# Editing a nanobody against a nucleotidyltransferase domain

The target is a polymerase beta nucleotidyltransferase domain-containing protein from uncultured Candidatus Thioglobus sp., possibly just one domain of it.

Target sequence: MRISPEMRQYFKSACQNVEDKAFLFGSRANDSKRGGDIDVFILSNKHYDSDTVRTIRAKFMQKFGWQKLDLINWTFDEKNTFKDLVMDEAIEL

The site is mostly loop: Asn17 through Asp20, Asn45, Lys46, Phe76, Asp77 and Glu92, with Lys21 on a strand.

The binder is a 115-residue nanobody, numbered sequentially rather than by an antibody convention.

Starting sequence: EVQLVESGGGLVQAGESLRLSCAASGSTSGIAVMGWYRQPPGKQREGVAAIYSGGSTNYAESVKGRFAISKANAKNTVYLQMNSLRPEDTAVYYCKVGQPGKEYWGQGTQVTVSS

Backbone model:
């Protein structure tokens, strides 16, 4: 996976609950691909409220400013076609 | 629908160990994750450790290497082994259980670590 240790730690600390998991997906999860957006999803038992997701994104931009972030929150159990597709390539942070 | 009963709290000296237990009863099918939170005096509740149905674990950085979470599936019970206890570990410890879209909390057990 192609993100800095500082970014990895940021997403781990951004999880709101100790049981939540963060994953990298997209081009940054594949070592054979170059750059691009940082694509992360967080799994939780319940959906985060929109203010929480917005705060995580805003603090990321303040700290790392030169990177575009796609941040998604899903629950562990929800069924979603896009979730199913990215899970095959996703790397747990 | 799920009831949680914590036990094992108490008063110990710094450096000692305690083992917490949390037994789940009721509608326990579909439990995906079990874990522990704590609330230190005058502070917000914080996550300590989690164990997933597949056996993988996660820990708060402040307890890594000192605390160990485990489970006994046949008993629907999760354990927290707390070693090398410090005064800053003093808190009410809560068990948490996650099912799809649902969360359940225990009533809490006090852990006090004296210097």
């Amino acid at each position: 996976m192609r993100i800095s240790p500082e970014m990895r730690q940021y997403f781990k600390s951004a999880c709101q609950n100790v049981e939540d998991k963060a994953f990298l997906f997209g081009s940054r999860a594949n070592d054979s691909k170059r750059g691009g957006d940082i694509d992360v999803f967080i799994l939780s038992n319940k959906h985060y409220d929109s203010d929480t997701v917005r705060t995580i994104r805003a603090k990321f931009m303040q700290k790392f400013g030169w990177q575009k972030l796609d941040l998604i929150n899903w629950t562990f159990d929800e069924k979603n076609t896009f979730k199913d597709l990215v899970m095959d390539e996703a790397i747990e942070l | 629908e799920v009831q949680l009963v914590e036990s094992g709290g108490g008063l110990v000296q710094a450096g000692e160990s305690l083992r917490l237990s949390c037994a789940a009863s009721g509608s326990t099918s579909g439990i995906a994750v079990m874990g522990w939170y704590r609330q230190p005096p005058g502070k917000q509740r914080e996550g300590v450790a989690a164990i997933y149905s597949g056996g993988s674990t996660n820990y708060a950085e402040s307890v890594k290497g000192r605390f160990a979470i485990s489970k006994a599936n046949a008993k629907n019970t999760v354990y927290l082994q707390m070693n090398s206890l410090r005064p800053e570990d003093t808190a009410v410890y809560y068990c948490k259980v996650g099912q799809p879209g649902k969360e359940y909390w225990g009533q809490g057990t006090q852990v006090t670590v004296s210097s």

Nothing here is measured: all structures and binding effects are computational predictions. Each candidate is compared with the parent, the best design so far. The first parent has no reliably modelled binding position.

## Aspartate in place of Gly101

Problem: What does aspartate in place of Gly101 do in the binder's CDR3 loop?

Solution: It is predicted to improve binding and is carried forward. The nanobody now docks, with Asp101 hydrogen-bonded to target Asn45, backbone to backbone. Since that bond needs no carboxylate, the side chain may help by restricting the loop's flexibility.

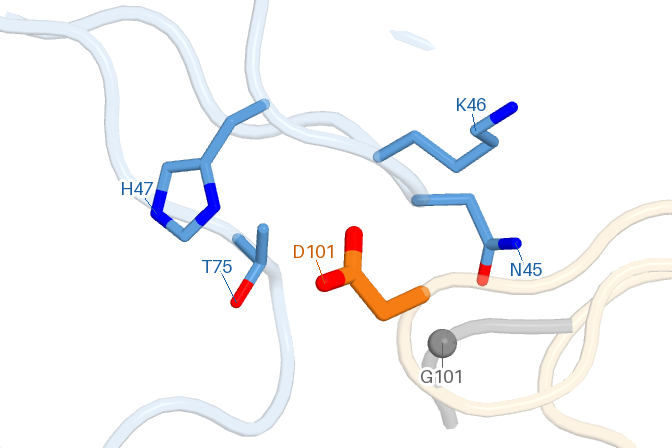
Aspartate in place of Gly101 near target Asn45 and Lys46, with old side chains gray, new ones orange and target residues blue. Throughout, dashed lines are the polar contacts of just the one model drawn; the text follows the consensus of the predictions, so the two can differ.

## Serine in place of Glu103

Problem: How does serine in place of Glu103, also in CDR3, fare?

Solution: The candidate ranks far lower and is dropped. Glu103 lies against target Lys46, whereas with serine no convincing complex forms. Losing a negative charge beside that lysine is a plausible cause.

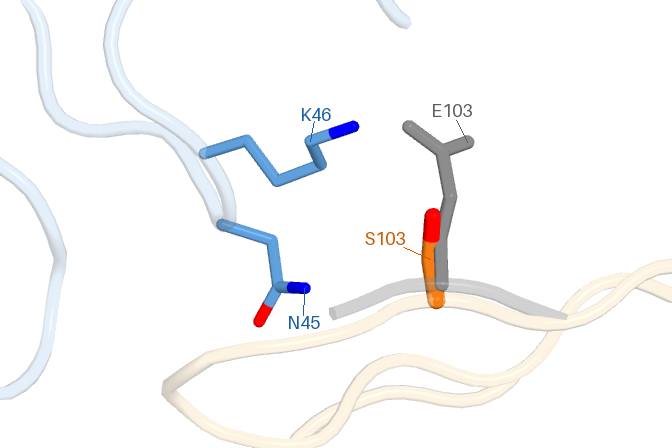
Serine in place of Glu103, laid onto the parent's pose near target Asn45 and Lys46.

## Aspartate in place of Glu103

Problem: What about aspartate in place of Glu103, the same charge on a shorter arm?

Solution: This edit is predicted to be advantageous and is kept. Asp103 still meets target Lys46 and adds a hydrogen bond to Asn45. That gain apparently outweighs its closeness to the target's similarly charged Glu19.

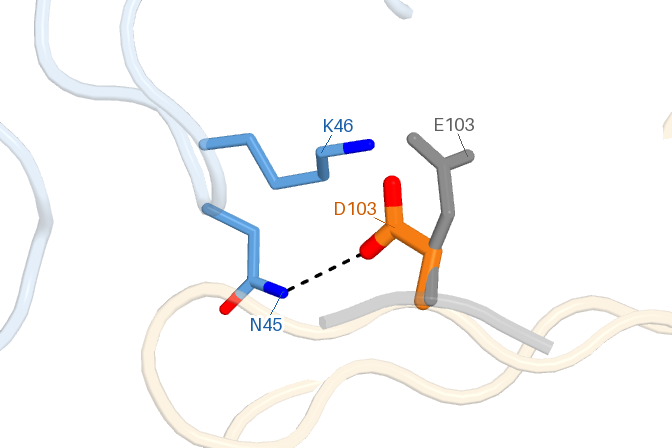
Aspartate in place of Glu103, with target Asn45 and Lys46.

## Phenylalanine, arginine and asparagine in place of Tyr52, Ser56 and Lys96

Problem: Suppose CDR2 takes phenylalanine in place of Tyr52 and arginine in place of Ser56, while CDR3 takes asparagine in place of Lys96. What follows?

Solution: Predicted binding is much worse, so the parent stays. The candidate has no dependable pose. In the parent, Tyr52 hydrogen-bonds to the backbone of target Glu19 and packs against Glu19, Lys21 and Phe76. Ser56 grazes Lys21, and Lys96 forms a salt bridge with Glu19. The edits remove a hydroxyl and a charge pair and may put arginine near Lys21, but their effects cannot be separated.

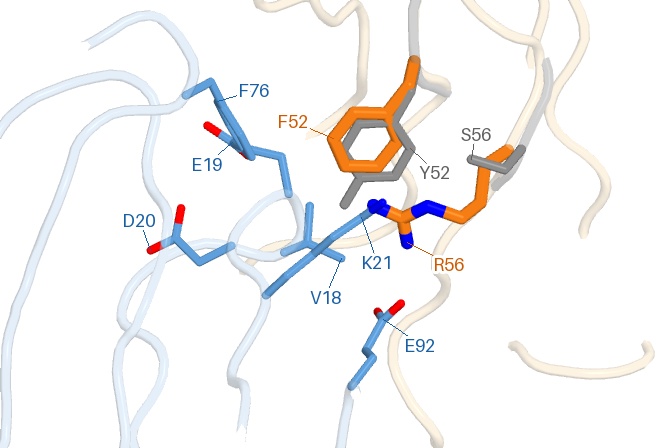
Phenylalanine in place of Tyr52 and arginine in place of Ser56, laid onto the parent's pose near target Glu19, Lys21 and Phe76.

## Proline in place of Asp101

Problem: What happens to the design with proline in place of Asp101?

Solution: It scores far below the parent and is discarded. The backbone bond to target Asn45 disappears along with any reliable docking. Proline has no amide hydrogen and constrains the chain, and either feature could disrupt that pairing.

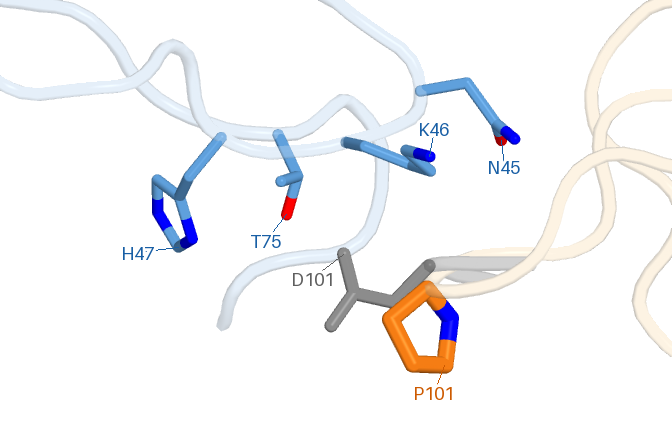
Proline in place of Asp101, with target Asn45 and Lys46.

## Glutamine, glycine and glutamate in place of Ala32, Asp101 and Asp103

Problem: How does glutamine in place of CDR1's Ala32 combine with two reversions, glycine in place of Asp101 and glutamate in place of Asp103?

Solution: The combination is predicted to impair binding and is not kept. Positions 101 and 103 both lose their hydrogen bonds to target Asn45, although Lys96 gains packing against Glu19. Ala32 only brushes Asn45, and glutamine adds just faint contact with Phe76 and Asp77. The lost bonds may explain the decline, but no edit is isolated.

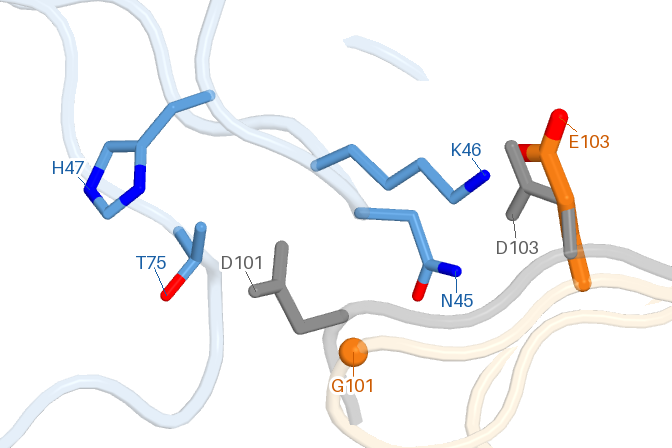
Glycine in place of Asp101 and glutamate in place of Asp103, with target Asn45 and Lys46.

## Arginine in place of Pro100

Problem: Where does arginine in place of Pro100, in CDR3, leave the design?

Solution: It ranks higher and becomes the parent. Pro100 rests against target Asp77, while Arg100 hydrogen-bonds to it through the binder's backbone. Binder Ala32 also settles against Phe76. No salt bridge appears, so the benefit may come from supplying the amide hydrogen that proline lacks.

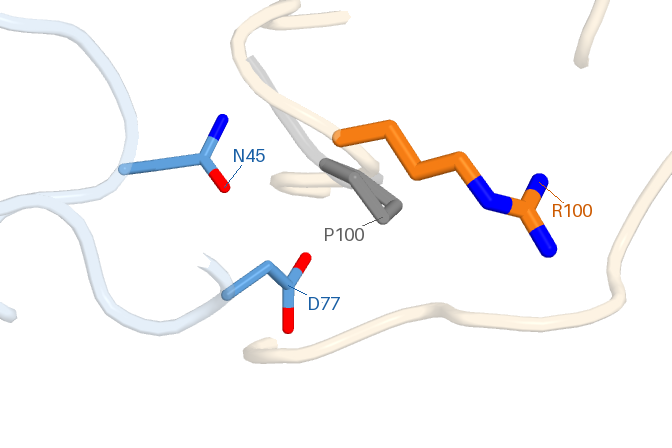
Arginine in place of Pro100, with target Asn45 and Asp77.

## Serine, threonine and serine in place of Asn58, Gly98 and Asp101

Problem: Take serine in place of Asn58 in CDR2, threonine in place of Gly98 and serine in place of Asp101. What results?

Solution: The set is predicted to be very damaging and is dropped. No credible pose remains. The parent's Asn58 bonds to the backbone of target Val18, while Gly98 skims Asn45 and Asp101 pairs with its backbone. Shortened reach at 58 or an altered CDR3 shape could be responsible.

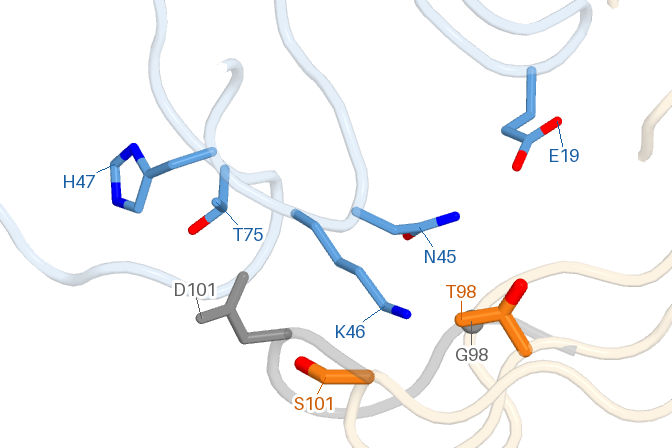
Threonine in place of Gly98 and serine in place of Asp101, with target Glu19, Asn45 and Lys46.

## Histidine in place of Ala32

Problem: What is the effect of histidine in place of Ala32?

Solution: The candidate ranks far lower, leaving the parent unchanged. Like alanine, histidine touches target Phe76, and it adds packing on Asp77 and hydrogen bonds to Asn45 and Asp77. These contacts do not explain the decline, a reminder that extra bonds need not improve a design.

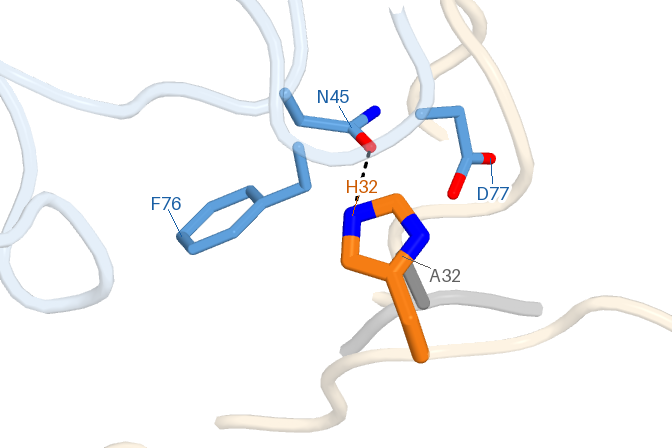
Histidine in place of Ala32, with target Asn45, Phe76 and Asp77.

## Tyrosine in place of Lys96

Problem: How does the binder respond to tyrosine in place of Lys96?

Solution: It is predicted to bind much worse, and lysine stays. Lys96 both packs against target Glu19 and pairs with its charge, while the tyrosine version finds no trustworthy placement. A bulky neutral ring probably cannot serve that carboxylate as lysine does.

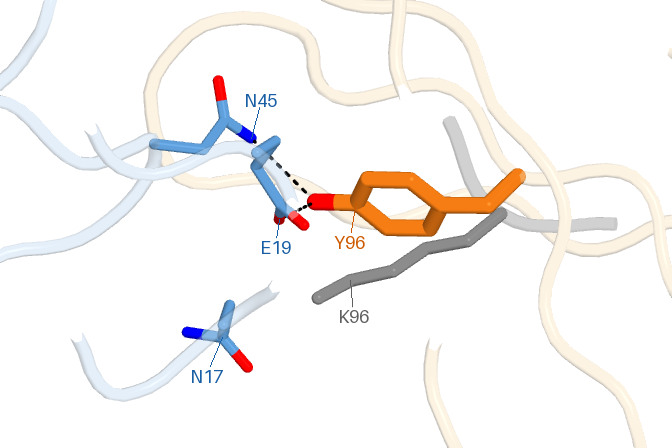
Tyrosine in place of Lys96, with target Asn17, Glu19 and Asn45.

## Glycine, aspartate and glycine in place of Ser29, Tyr52 and Asp101

Problem: What comes of glycine in place of CDR1's Ser29, aspartate in place of Tyr52 and glycine in place of Asp101?

Solution: This candidate scores above the parent, and all three edits carry forward. Position 52 trades tyrosine's packing and hydrogen bond for a salt bridge with target Lys21. Gly101 still bonds to Asn45 through its backbone, so aspartate is dispensable in this setting. Position 29 makes no lasting contact in either form.

Elsewhere, binder Asp103 gains a salt bridge with Lys46, and Asn58 gains packing on Val18 and a bond to Asp20's backbone. Binder Tyr37 loses its bond to Val18's backbone. Better charge pairing may contribute, but the credit belongs to the set.

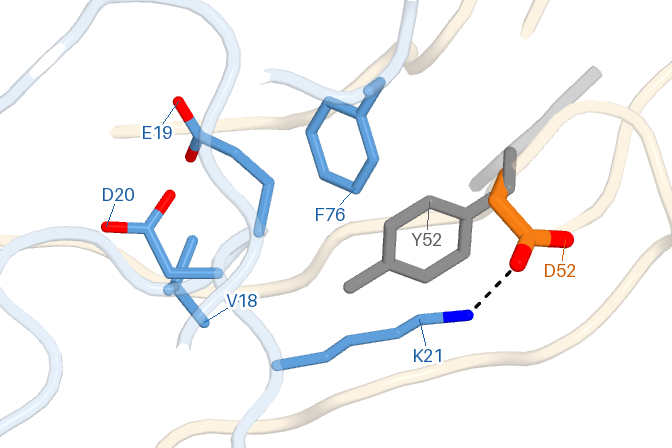
Aspartate in place of Tyr52, with target Glu19, Lys21 and Phe76.

## Alanine, asparagine and tyrosine in place of Asp52, Gly54 and Arg100

Problem: Consider alanine in place of Asp52, asparagine in place of CDR2's Gly54 and tyrosine in place of Arg100. How do they compare?

Solution: Together they are predicted to be tolerated, ranking about level, and the parent stays. Ala52 loses the salt bridge to target Lys21, and position 54 remains out of steady contact. Tyr100 keeps the backbone bond to Asp77 and adds packing there. Binder Asn58 picks up a bond to Lys21, while binder Lys64 nears the like-charged target Lys12. Gains may offset losses, and neither Asp52 nor Arg100 appears indispensable.

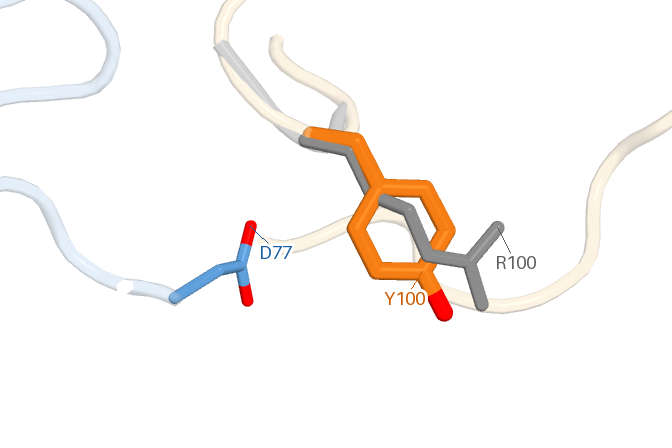
Tyrosine in place of Arg100, with target Asp77.

## Serine in place of Gly30

Problem: What does serine in place of Gly30 do in CDR1?

Solution: Predicted binding is essentially unchanged, and glycine is retained. Either residue makes only glancing contact with target Asp77, so the added hydroxyl seems to have little to do.

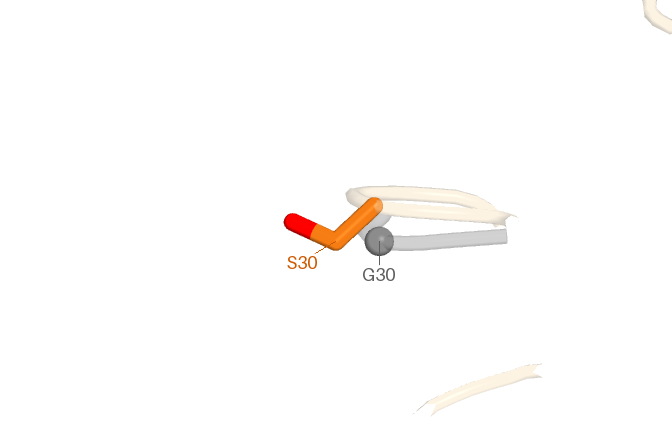
Serine in place of Gly30, with no target residue close enough to draw.

## Arginine, methionine and serine in place of Lys96, Gly98 and Gly101

Problem: How does CDR3 fare with arginine in place of Lys96, methionine in place of Gly98 and serine in place of Gly101?

Solution: The candidate falls far below the parent and is set aside. Without a believable pose, it shows neither position 96's salt bridge to target Glu19 nor the contacts of 98 and 101 with Asn45. All three residues grow, so crowding is possible, though no single culprit is identified.

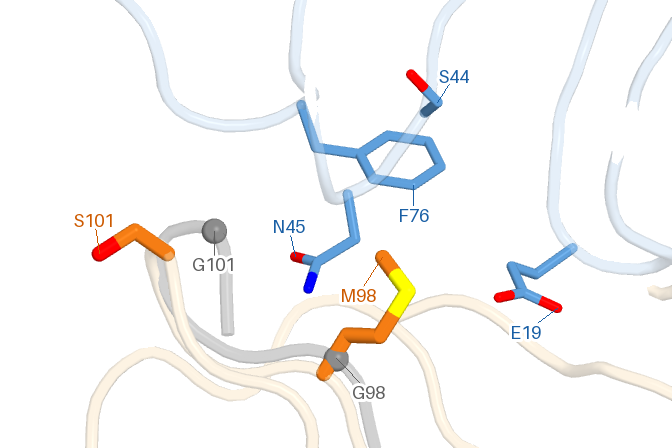
Methionine in place of Gly98 and serine in place of Gly101, laid onto the parent's pose near target Glu19, Asn45 and Phe76.

## Histidine in place of Ala32, on the current parent

Problem: What does histidine in place of Ala32 do now that the parent has changed?

Solution: It is again predicted to impair binding, and alanine remains. Histidine keeps contact with target Phe76 and adds packing and a hydrogen bond to Asp77. The contacts again offer no explanation, but results on two parents suggest a preference for the smaller residue.

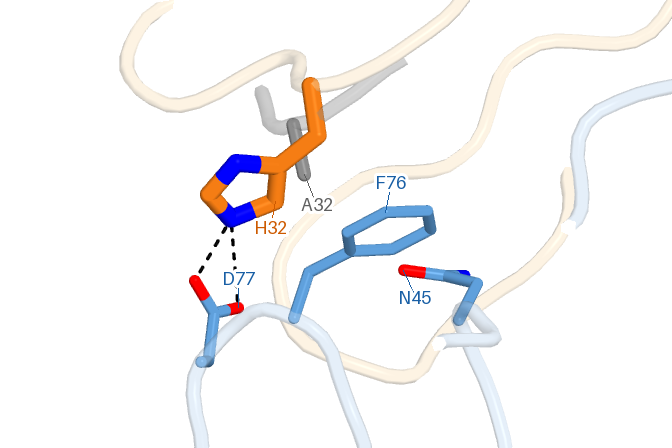
Histidine in place of Ala32, with target Asn45, Phe76 and Asp77.

## Glutamine, threonine and glutamine in place of Asp52, Gly98 and Lys102

Problem: What follows from glutamine in place of Asp52, threonine in place of Gly98 and glutamine in place of CDR3's Lys102?

Solution: The trio ranks far lower and is dropped. Gln52 lies against target Phe76 instead of pairing with Lys21. Position 102 loses its backbone bond to Asn45, which Thr98, like glycine, only grazes.

Binder Ala32 loses its packing on Phe76 and Ala50 its packing on Val18. Tyr37 swaps its bond to Glu19 for one to Val18's backbone, Lys96 bonds to Asn17, and binder Lys64 approaches target Lys12. This suggests a broadly shifted fit that cannot be assigned to one edit.

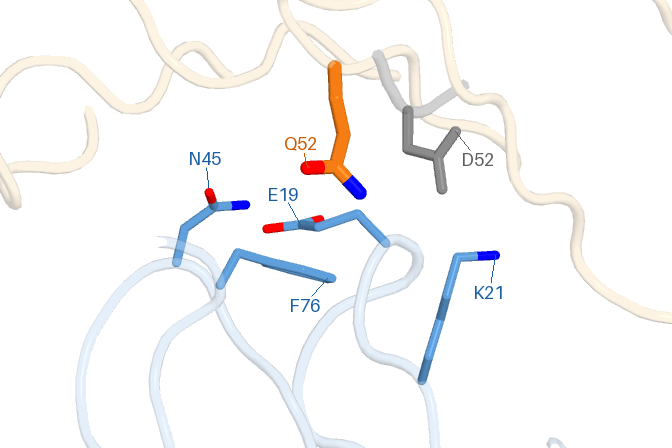
Glutamine in place of Asp52, with target Glu19, Lys21, Asn45 and Phe76.

## Glutamate in place of Asp103

Problem: How does glutamate in place of Asp103 perform alone?

Solution: The edit is predicted to be damaging, so aspartate stays. Glutamate still bonds to target Asn45, now packs against it too, and remains near Glu19. It touches Lys46 but loses the salt bridge. Binder Gly101 loses its bond to Asn45, and Asn58 loses its Val18 packing and Asp20 bond. The extra methylene may nudge the binder out of position.

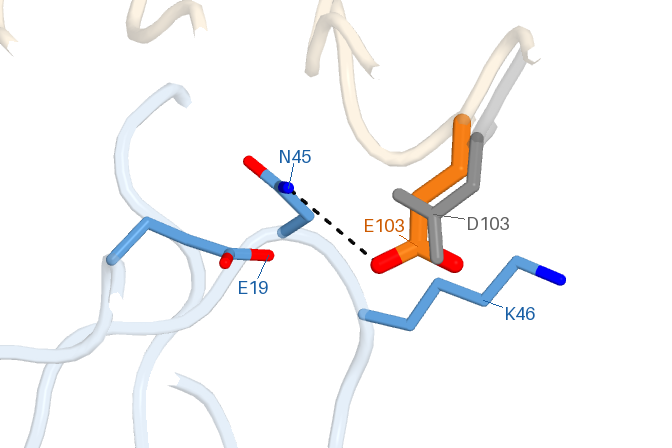
Glutamate in place of Asp103, with target Glu19, Asn45 and Lys46.

## Arginine in place of Lys96

Problem: What does arginine in place of Lys96 do by itself?

Solution: It is predicted to bind much worse and is not kept. The salt bridge to target Glu19 survives, but the packing against it is lost, as is binder Asp103's packing on Lys46. Positive charge alone seems insufficient, and lysine's slimmer shape probably matters too.

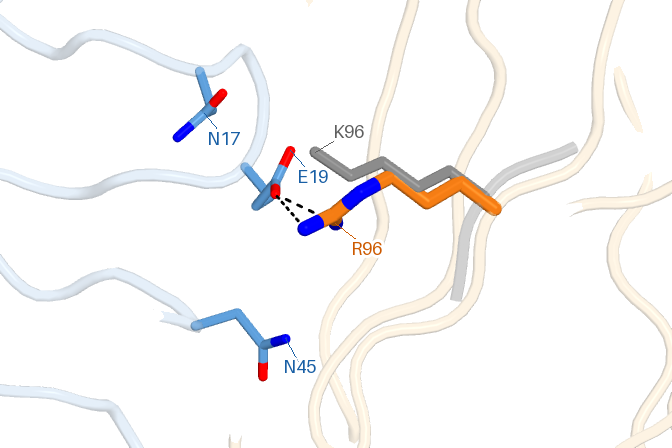
Arginine in place of Lys96, with target Asn17, Glu19 and Asn45.

## What this target wants from a binder

The best design overall carries glycine in place of Ser29, aspartate in place of Tyr52, arginine in place of Pro100 and aspartate in place of Glu103, with position 101 back to glycine. It ranks far above the start, and its modelled interface is moderately confident.

Final sequence: EVQLVESGGGLVQAGESLRLSCAASGSTGGIAVMGWYRQPPGKQREGVAAIDSGGSTNYAESVKGRFAISKANAKNTVYLQMNSLRPEDTAVYYCKVGQRGKDYWGQGTQVTVSS

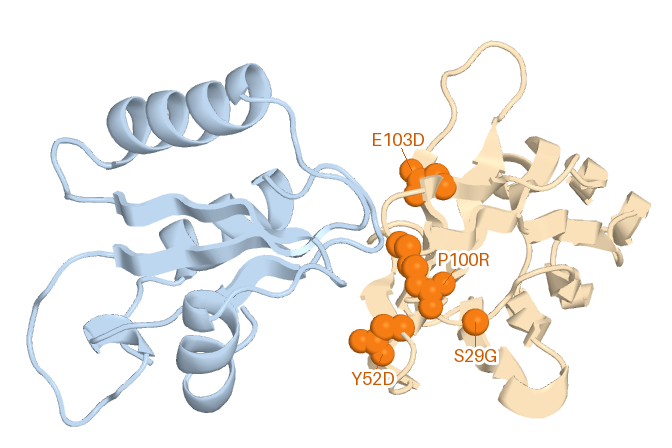
The final complex, with the target pale blue, the binder pale orange and side chains that differ from the start as orange spheres.

The predictions favor lysine at binder position 96, paired with target Glu19, and the short acid aspartate at 103, serving Asn45 and Lys46. Binder residues 100 to 102 work through their backbone, bonding to Asp77 and Asn45. Arginine or tyrosine can supply that bond at 100, and glycine or aspartate at 101.

Around these, small Ala32 suits target Phe76. Binder Val33, Ala50 and framework Tyr37 cover Val18 and Glu19, with Tyr37 also hydrogen-bonding to Glu19, while Asn58 bonds to the backbone of Val18 and Asp20. None of those four is varied alone. Asp52 complements target Lys21, though that pairing appears replaceable.

The predictions disfavor proline at 100 or 101, histidine at 32, serine or glutamate at 103, and arginine or tyrosine at 96. Enlarging Gly98 also calls for caution, although it occurs only alongside other edits. Overall, they favor charges of the proper reach and shape, with a CDR3 backbone free to hydrogen-bond.